# Tuning an antibody against Marinobacter TonB

The target is the protein TonB from Marinobacter: MEKGPEQEAAGEEADNEDSQDAVELKNAGNSADVDSYLSKLSRHLARYYEYPRRARRLGQQGTPVIVFEFNRAGELIDHSLRDSSGHELLDDAAREMLTQAAPLPEVPDDMRGNTFTYALPVRFSLR

The starting binder is an antibody Fv: VH: QVQLVQSGAEVKKPGASVKVSCKASGYTFTNYRINWMRQAPGQGLEWMGWIAANNDKTTYADKFQGRVTFTLDTSISTAYMELSRLRSDDTAVYYCARTSKSGKSGLLYWGQGTLVTVSS VL: DVVMTQSPLSLPVTLGQPASISCRSSQSLVTYFGRTLLHWYLQKPGQSPQLLIYLASNRFSGVPDRFSGSGSGTDFTLKISRVEAEDVGVYYCMQNLHKPQTFGQGTKLEIK

The predicted pose of the binder on its target:
Amino acid sequence: MEKGPEQEAAGEEADNEDSQDAVELKNAGNSADVDSYLSKLSRHLARYYEYPRRARRLGQQGTPVIVFEFNRAGELIDHSLRDSSGHELLDDAAREMLTQAAPLPEVPDDMRGNTFTYALPVRFSLR
Amino acid sequence: QVQLVQSGAEVKKPGASVKVSCKASGYTFTNYRINWMRQAPGQGLEWMGWIAANNDKTTYADKFQGRVTFTLDTSISTAYMELSRLRSDDTAVYYCARTSKSGKSGLLYWGQGTLVTVSS
Amino acid sequence: DVVMTQSPLSLPVTLGQPASISCRSSQSLVTYFGRTLLHWYLQKPGQSPQLLIYLASNRFSGVPDRFSGSGSGTDFTLKISRVEAEDVGVYYCMQNLHKPQTFGQGTKLEIK
Repeated sequence: MEKGPEQEAAGEEADNEDSQDAVELKNAGNSADVDSYLSKLSRHLARYYEYPRRARRLGQQGTPVIVFEFNRAGELIDHSLRDSSGHELLDDAAREMLTQAAPLPEVPDDMRGNTFTYALPVRFSLR
Repeated sequence: QVQLVQSGAEVKKPGASVKVSCKASGYTFTNYRINWMRQAPGQGLEWMGWIAANNDKTTYADKFQGRVTFTLDTSISTAYMELSRLRSDDTAVYYCARTSKSGKSGLLYWGQGTLVTVSS
Repeated sequence: DVVMTQSPLSLPVTLGQPASISCRSSQSLVTYFGRTLLHWYLQKPGQSPQLLIYLASNRFSGVPDRFSGSGSGTDFTLKISRVEAEDVGVYYCMQNLHKPQTFGQGTKLEIK
């Protein structure tokens, strides 16, 4: 199946040795600095969270997990769906939340690395 | 059909400012970023930055930080680039271009370009 | 800044013959997820640039299949299997993984 620019699927399997220096965000600093940044990131992303109306009407629930890559300036570099919610509408909503939220909060100088990864569960529940 | 239509050519003196418009049609304007590039006569392309139409967030190439400002008027689906304190080496064709939604797939649709000439 | 180096800078080609343009990046253009953020544009005489190839190897809508892109990490190639008169112009590679986004210096393709 051909993937167009507007559908930007996860990249094909590639040699990760060409992918330089990404640091899992939780390892980029001490726990207090990481927790402080994650709190800021979580608050920022919440502004862009939206339960799709059709998914709500269909009673769809779940928690897709998106892994994403971003730089110190908060620019979103790439992302991939790690765990599907089982519902395309919810998986797409999680991707959309992330792309609309970019740029993300800047990473403070106290945290090490040039690019970072983070695995984000995005909960969709009807309670 | 996606279309970006830019404002007409301008002639400016050194020290002045110029504001180039880029009117978008054929898509939901607030879903995408607008990038700005320039091309000096006979030269290659230079990226200046982008603006996200959903939240007005901007990114500027460091070279232009402090001289360039990107703005939007979403009511008329139009992006603007203003470059201040113009110098003769700012003479170029200025382009707007739209990316894919996430911005990863490059510059999909380009405006026709706006020649800005800076001469004393 | 990531430097994008194209070769050759001038490429005279006989109609119907293949053409090949090289682009080398000073840093890897591959994301953590294996996606390659390298794109090719053609600027025909008097026109704005138009996208040919996105993400190293995908043809944009309406681009003839005689155009193909390949490459890995830092070394990329655009190929035209049979050059036609309408292919005349300047070809640019571009990366948008690293800020600032940067273009190669261009390769002018001419019919000889």

HC and LC mark the antibody's heavy and light chains, and residues without either label belong to TonB. Numbering is sequential along each chain, with no antibody scheme applied.

In the starting model, the first LC loop rests on TonB's strands at Val67 to Glu69 and Ile77 to Ser80, where hydrophobic and acidic side chains mingle. The HC reaches Gln100, the loop residue Pro103 and the N-terminal stretch around Pro5. All structures and binding outcomes here are computed predictions, not measurements.

## 1. HC positions 98, 101 and 108

If HC arginine 98 goes to threonine, lysine 101 to arginine and leucine 108 to isoleucine, the parent sequence (the best design so far) is predicted to remain the better binder.

HC Arg101 keeps the salt bridge to Glu96, and HC Ile108 still touches Pro5. The short, neutral HC Thr98 loses the salt bridge to Glu6, and the hydrogen bond from HC Asn55 to Tyr48 also goes. Either loss might contribute, but simultaneous mutations obscure the cause.

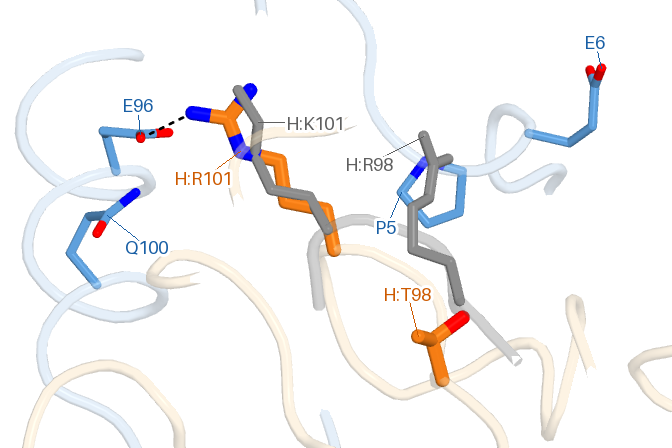
HC lysine 101 to arginine and arginine 98 to threonine, with old side chains gray, new ones orange, and TonB's Glu6 and Glu96 blue. In every panel, a dashed line is a polar contact in that particular model; the description keeps to bonds found in a majority of the models.

## 2. HC position 31, LC positions 28 and 35

The variant with HC asparagine 31 to tyrosine, LC serine 28 to threonine and LC arginine 35 to asparagine is expected to bind far less avidly than the parent sequence.

It cannot be placed reliably, so only the old contacts offer clues. HC Asn31 grazes Gln100, LC Ser28 hydrogen-bonds to the Asp18 backbone, and LC Arg35 engages both Asp78 and the Ala9 backbone. Removing the positive partner of Asp78 is a plausible cost.

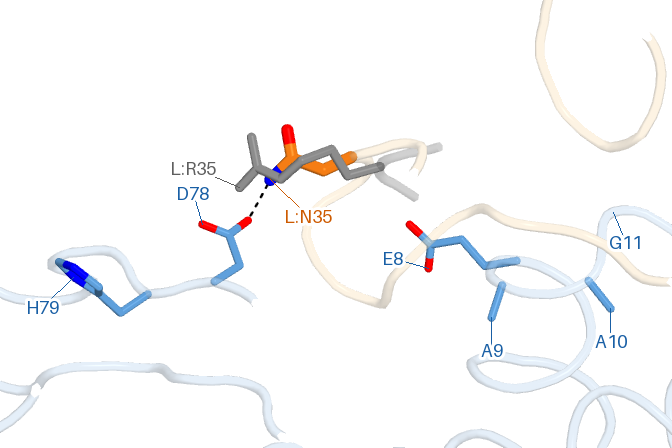
LC arginine 35 to asparagine, with Ala9 and Asp78.

## 3. HC position 101, LC positions 32 and 33

The model suggests that HC lysine 101 to valine, LC tyrosine 32 to alanine and LC phenylalanine 33 to arginine leave affinity far lower than before.

No dependable pose emerges. In the parent sequence, LC Tyr32 lies against Glu69 and Thr117, while LC Phe33 covers Val67, Phe68 and Asp78 to Ser80. Removing both rings probably strips away much of this packing, and valine cannot reproduce the salt bridge from HC Lys101 to Glu96.

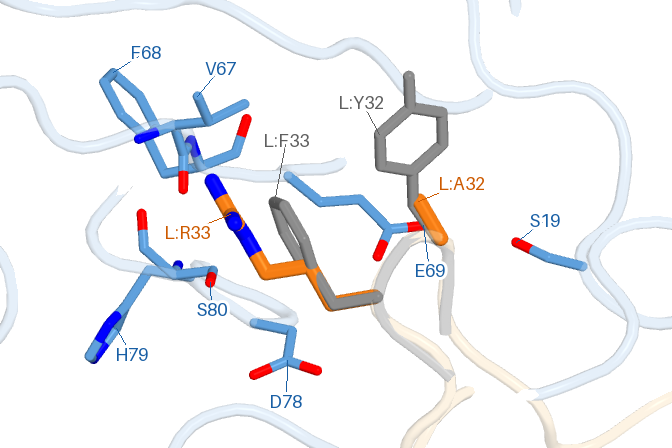
LC tyrosine 32 to alanine and phenylalanine 33 to arginine, overlaid on the parent pose near Val67, Glu69 and Asp78.

## 4. HC positions 59 and 98, LC position 54

With HC threonine 59 to leucine, HC arginine 98 to serine and LC tyrosine 54 to serine, the variant is predicted to roughly match the parent sequence, which is retained.

HC Leu59 turns a glancing contact with Glu75 into packing, while LC Ser54 keeps Pro5 but releases Gly4. The Glu6 salt bridge and Tyr48 hydrogen bond vanish, as in variant 1, so either they matter little or the leucine compensates.

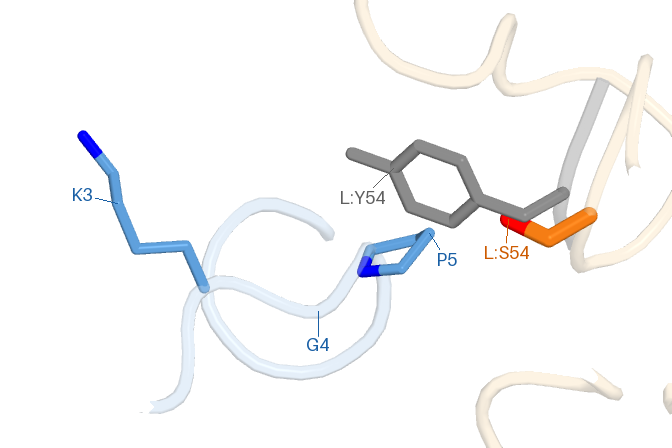
LC tyrosine 54 to serine, with Lys3, Gly4 and Pro5.

## 5. HC positions 33 and 104, LC position 98

The variant combining HC arginine 33 to tyrosine, HC lysine 104 to proline and LC histidine 98 to tyrosine is predicted to bind far more avidly, and becomes the parent sequence.

Where HC Arg33 only brushes Ala102, the tyrosine rests against Glu75 and Pro103. LC Tyr98, replacing a histidine with no stable partner, meets Asn114 and Thr115 and hydrogen-bonds to Asp21. HC Pro104 stays against Ile77 and Asp78 but gives up lysine's Asp78 salt bridge, His79 hydrogen bond and Glu8 contact. Nearby, HC Lys101 trades Glu96 for the backbones of Gln100 and Ala102. The added aromatic packing may outweigh the lost charge pairs.

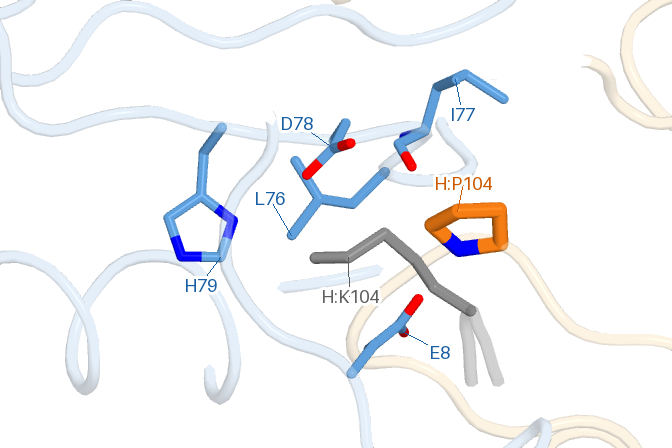
HC lysine 104 to proline, with Ile77, Asp78 and His79.

## 6. HC positions 33 and 105, LC position 98

In the model, HC tyrosine 33 to arginine, HC serine 105 to threonine and LC tyrosine 98 to histidine leave affinity far below that of the new parent sequence.

HC Arg33 gains a salt bridge to Glu75 but loses Pro103, and LC His98 hardly reaches Asn114. HC Thr105 loses serine's contact with Glu6, and HC Lys101 loses its backbone hydrogen bonds. Because HC Pro104 remains, the proline alone seems unlikely to explain the previous gain.

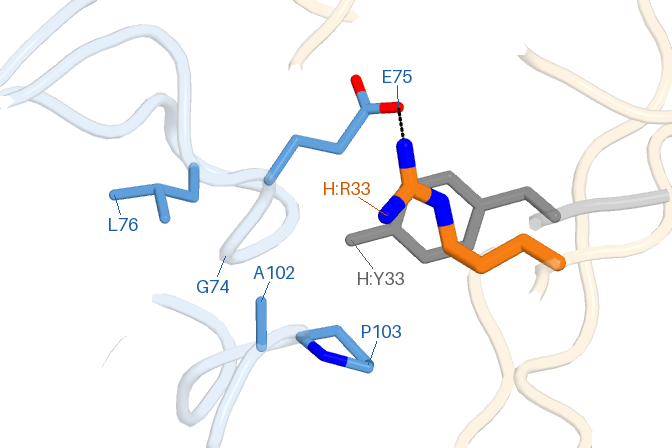
HC tyrosine 33 to arginine, with Glu75 and Pro103.

## 7. HC positions 102 and 105, LC position 28

If HC serine 102 goes to histidine, HC serine 105 to isoleucine and LC serine 28 to histidine, the parent sequence is expected to stay ahead.

HC His102 touches Thr99 as serine does. However, HC Ile105 loses Glu6, LC His28 loses the hydrogen bond to the Asp18 backbone, and further contacts with Pro5 and Glu6 disappear. The extra bulk finds no new partners, so small side chains may fit these sites better.

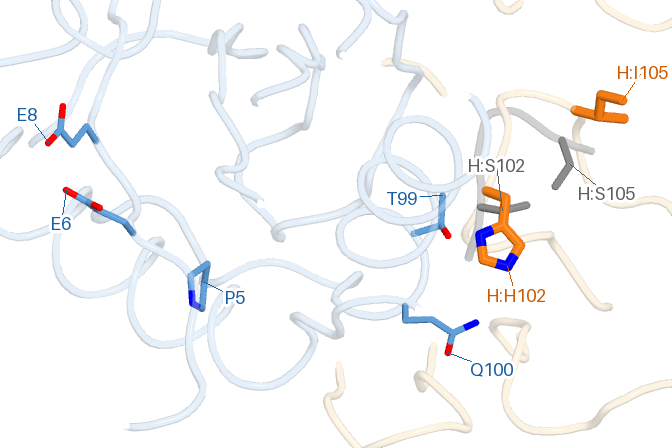
HC serine 102 to histidine and serine 105 to isoleucine, with Glu6 and Thr99.

## 8. HC position 102, LC positions 33 and 98

The variant carrying HC serine 102 to glutamine, LC phenylalanine 33 to asparagine and LC tyrosine 98 to lysine is predicted to bind far less avidly than the parent sequence.

Its pose is too uncertain to read. A small, polar asparagine probably cannot cover the strands as LC Phe33 does, and the ring against Asn114 and Thr115 is removed at the same time.

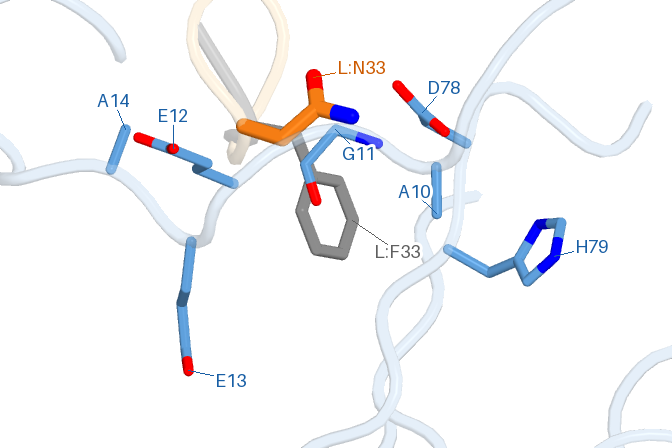
LC phenylalanine 33 to asparagine, overlaid on the parent pose near Glu13, Asp78 and His79.

## 9. HC position 55, LC positions 30 and 98

The model suggests that HC asparagine 55 to phenylalanine, LC valine 30 to tyrosine and LC tyrosine 98 to lysine leave affinity lower than in the parent sequence.

HC Phe55 firms up faint contacts with Tyr48 and Pro103, but LC Tyr30 loses valine's contact with Asp18. LC Lys98 keeps Asn114 and forms a salt bridge to Asp21 while giving up Thr115. As in variant 6, a charge pair may be a poor exchange for a well-seated ring.

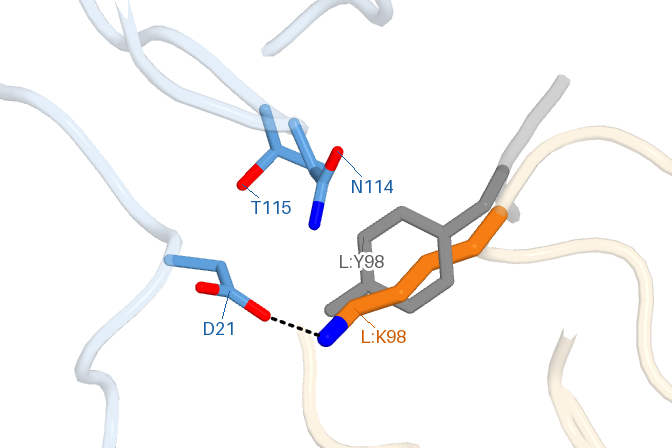
LC tyrosine 98 to lysine, with Asp21, Asn114 and Thr115.

## 10. HC positions 101 and 104, LC position 32

If HC lysine 101 goes to serine, HC proline 104 to isoleucine and LC tyrosine 32 to glutamine, the parent sequence is predicted to be much the better binder.

Without a trustworthy pose, explanations are tentative. Serine is probably too short to reach the Gln100 and Ala102 backbones, isoleucine lacks proline's restraint on the loop, and glutamine offers no ring to Ala22 and Thr117.

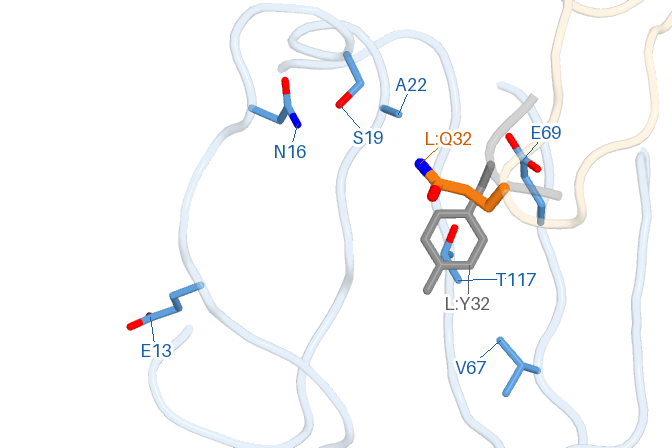
LC tyrosine 32 to glutamine, with Ala22, Glu69 and Thr117.

## 11. HC position 50, LC positions 33 and 101

The variant with HC tryptophan 50 to leucine, LC phenylalanine 33 to arginine and LC glutamine 101 to aspartate is expected to bind less avidly than the parent sequence.

HC Trp50 hydrogen-bonds to Glu75 and lies against both it and Pro103, whereas leucine only skims Glu75. LC Arg33 bonds with Asp78 and Ser80 but loses packing on Glu13, Phe68 and His79. LC Asp101 loses glutamine's slight contact with Glu75, perhaps through charge repulsion. A new salt bridge from LC Lys99 to Glu75 apparently cannot cover these losses.

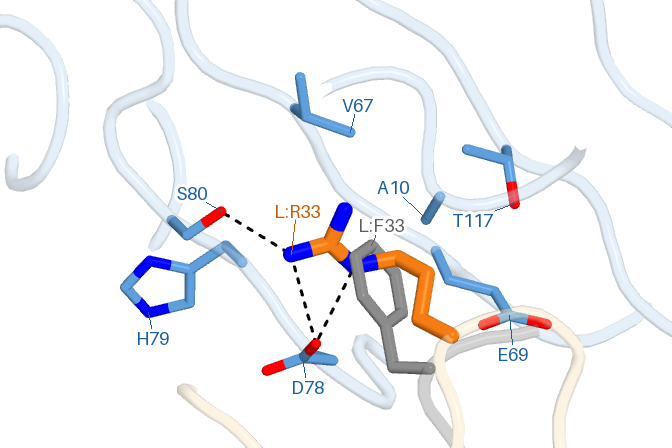
LC phenylalanine 33 to arginine, with Val67, Glu69, Asp78 and Ser80.

## 12. LC positions 32, 33 and 35

Together, LC tyrosine 32 to phenylalanine, phenylalanine 33 to leucine and arginine 35 to lysine leave modelled affinity lower than in the parent sequence.

Each conservative mutation trims the interface. LC Phe32 keeps Glu69 and Thr117 but loses Ser19 and Ala22. LC Leu33 no longer reaches Glu13, Phe68 or Glu69. LC Lys35 keeps the Asp78 salt bridge while releasing Glu8 and Ala9. Similar chemistry, it seems, does not guarantee a similar fit.

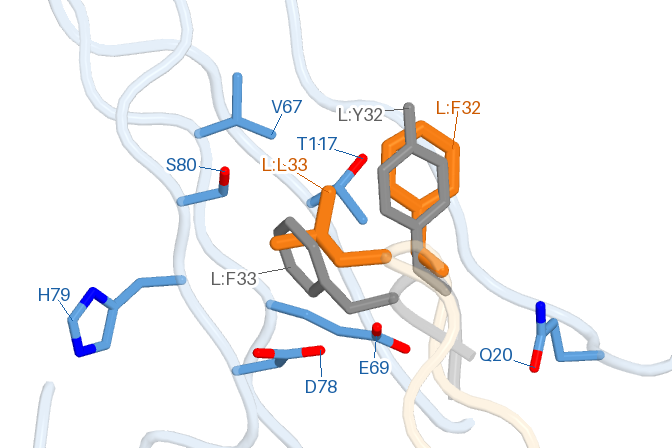
LC tyrosine 32 to phenylalanine and phenylalanine 33 to leucine, with Val67, Glu69 and Thr117.

## 13. LC positions 35, 54 and 101

If LC arginine 35 goes to lysine, tyrosine 54 to leucine and glutamine 101 to tyrosine, the parent sequence is predicted to be outperformed, so this variant takes its place.

LC Tyr101 packs against and hydrogen-bonds to Glu75, which glutamine scarcely reaches. LC Lys35 keeps only the Asp78 salt bridge, and LC Leu54 lets go of Lys3, Gly4 and Pro5. The pose shifts, with HC Arg98 losing Glu6 and HC Lys101 losing Gln100. The new tyrosine is a plausible source of the gain, though it is not tested alone, and these N-terminal contacts appear dispensable.

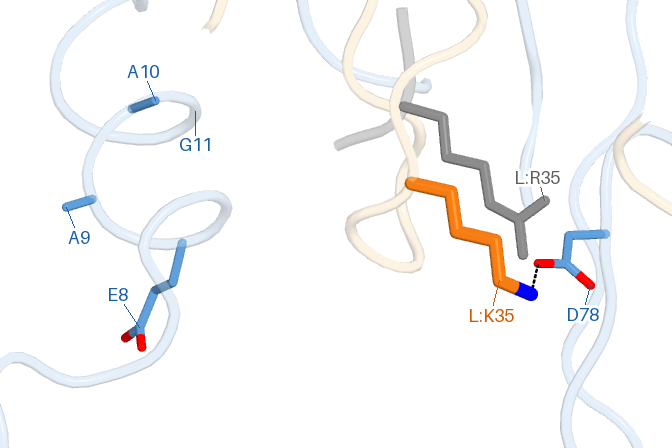
LC arginine 35 to lysine, with Glu8, Ala9 and Asp78.

## 14. HC position 58, LC positions 30 and 33

The variant with HC threonine 58 to alanine, LC valine 30 to leucine and LC phenylalanine 33 to leucine is predicted to bind less avidly than the new parent sequence.

HC position 58 grazes Glu106 either way, and LC Leu30 gains a backbone hydrogen bond to Ser19. LC Leu33 again loses Phe68 and Glu69, and LC Tyr32 stops packing on Glu69. Echoing variant 12, this suggests that a flat ring spans the strands better than a branched side chain.

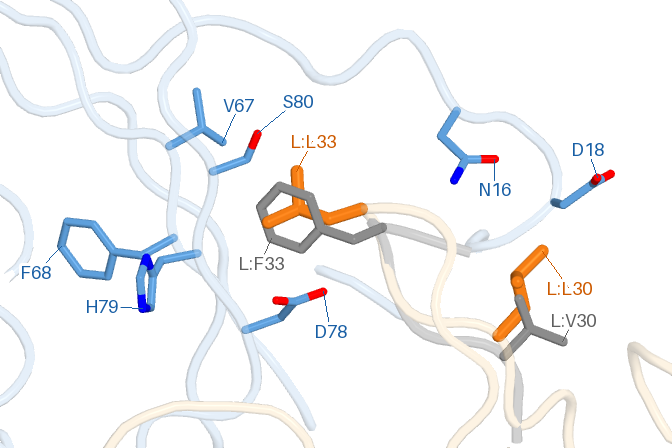
LC valine 30 to leucine and phenylalanine 33 to leucine, with Asp18, Val67 and Phe68.

## 15. HC position 101, LC positions 30 and 36

The model suggests that HC lysine 101 to serine, LC valine 30 to leucine and LC threonine 36 to asparagine leave affinity lower than in the parent sequence.

Neither LC position holds a stable contact before or after. HC Ser101 loses lysine's packing and hydrogen bond at Ala102, making it the likeliest cause. Contacts from HC Trp50, LC Thr31 and LC Tyr32 also drop away, for no evident reason.

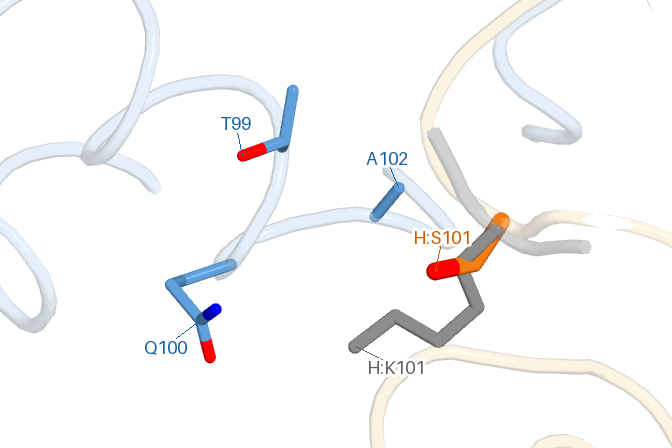
HC lysine 101 to serine, with Thr99, Gln100 and Ala102.

## What TonB asks of a binder

Variant 13 is the best design overall, predicted to bind far better than the start. It carries HC Tyr33, HC Pro104 and LC Tyr98 from variant 5, plus LC Lys35, LC Leu54 and LC Tyr101.

Its sequence is: VH: QVQLVQSGAEVKKPGASVKVSCKASGYTFTNYYINWMRQAPGQGLEWMGWIAANNDKTTYADKFQGRVTFTLDTSISTAYMELSRLRSDDTAVYYCARTSKSGPSGLLYWGQGTLVTVSS VL: DVVMTQSPLSLPVTLGQPASISCRSSQSLVTYFGKTLLHWYLQKPGQSPQLLILLASNRFSGVPDRFSGSGSGTDFTLKISRVEAEDVGVYYCMQNLYKPYTFGQGTKLEIK

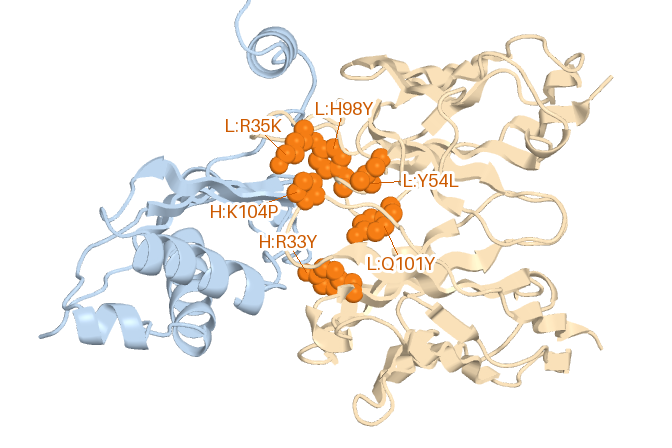
The final complex, with TonB pale blue, the antibody pale orange and side chains that differ from the start as orange spheres.

The predictions favor aromatic side chains across this site: LC Phe33 spanning the strands, LC Tyr32 against Glu69 and Thr117, and LC Tyr98 on Asn114 and Thr115. Around Glu75 they favor rings with polar groups, namely HC Tyr33, HC Trp50 and LC Tyr101, the first two also covering Pro103. Supporting these are a positive charge at LC position 35 for Asp78, a long lysine at HC position 101 for the Ala102 backbone, and a compact proline at HC position 104.

Because the mutations come in groups, each preference is an inference. Still, the predictions argue against shortening HC Lys101, neutralizing LC position 35, or trading the central rings for small, branched or charged side chains, even when a new salt bridge is on offer.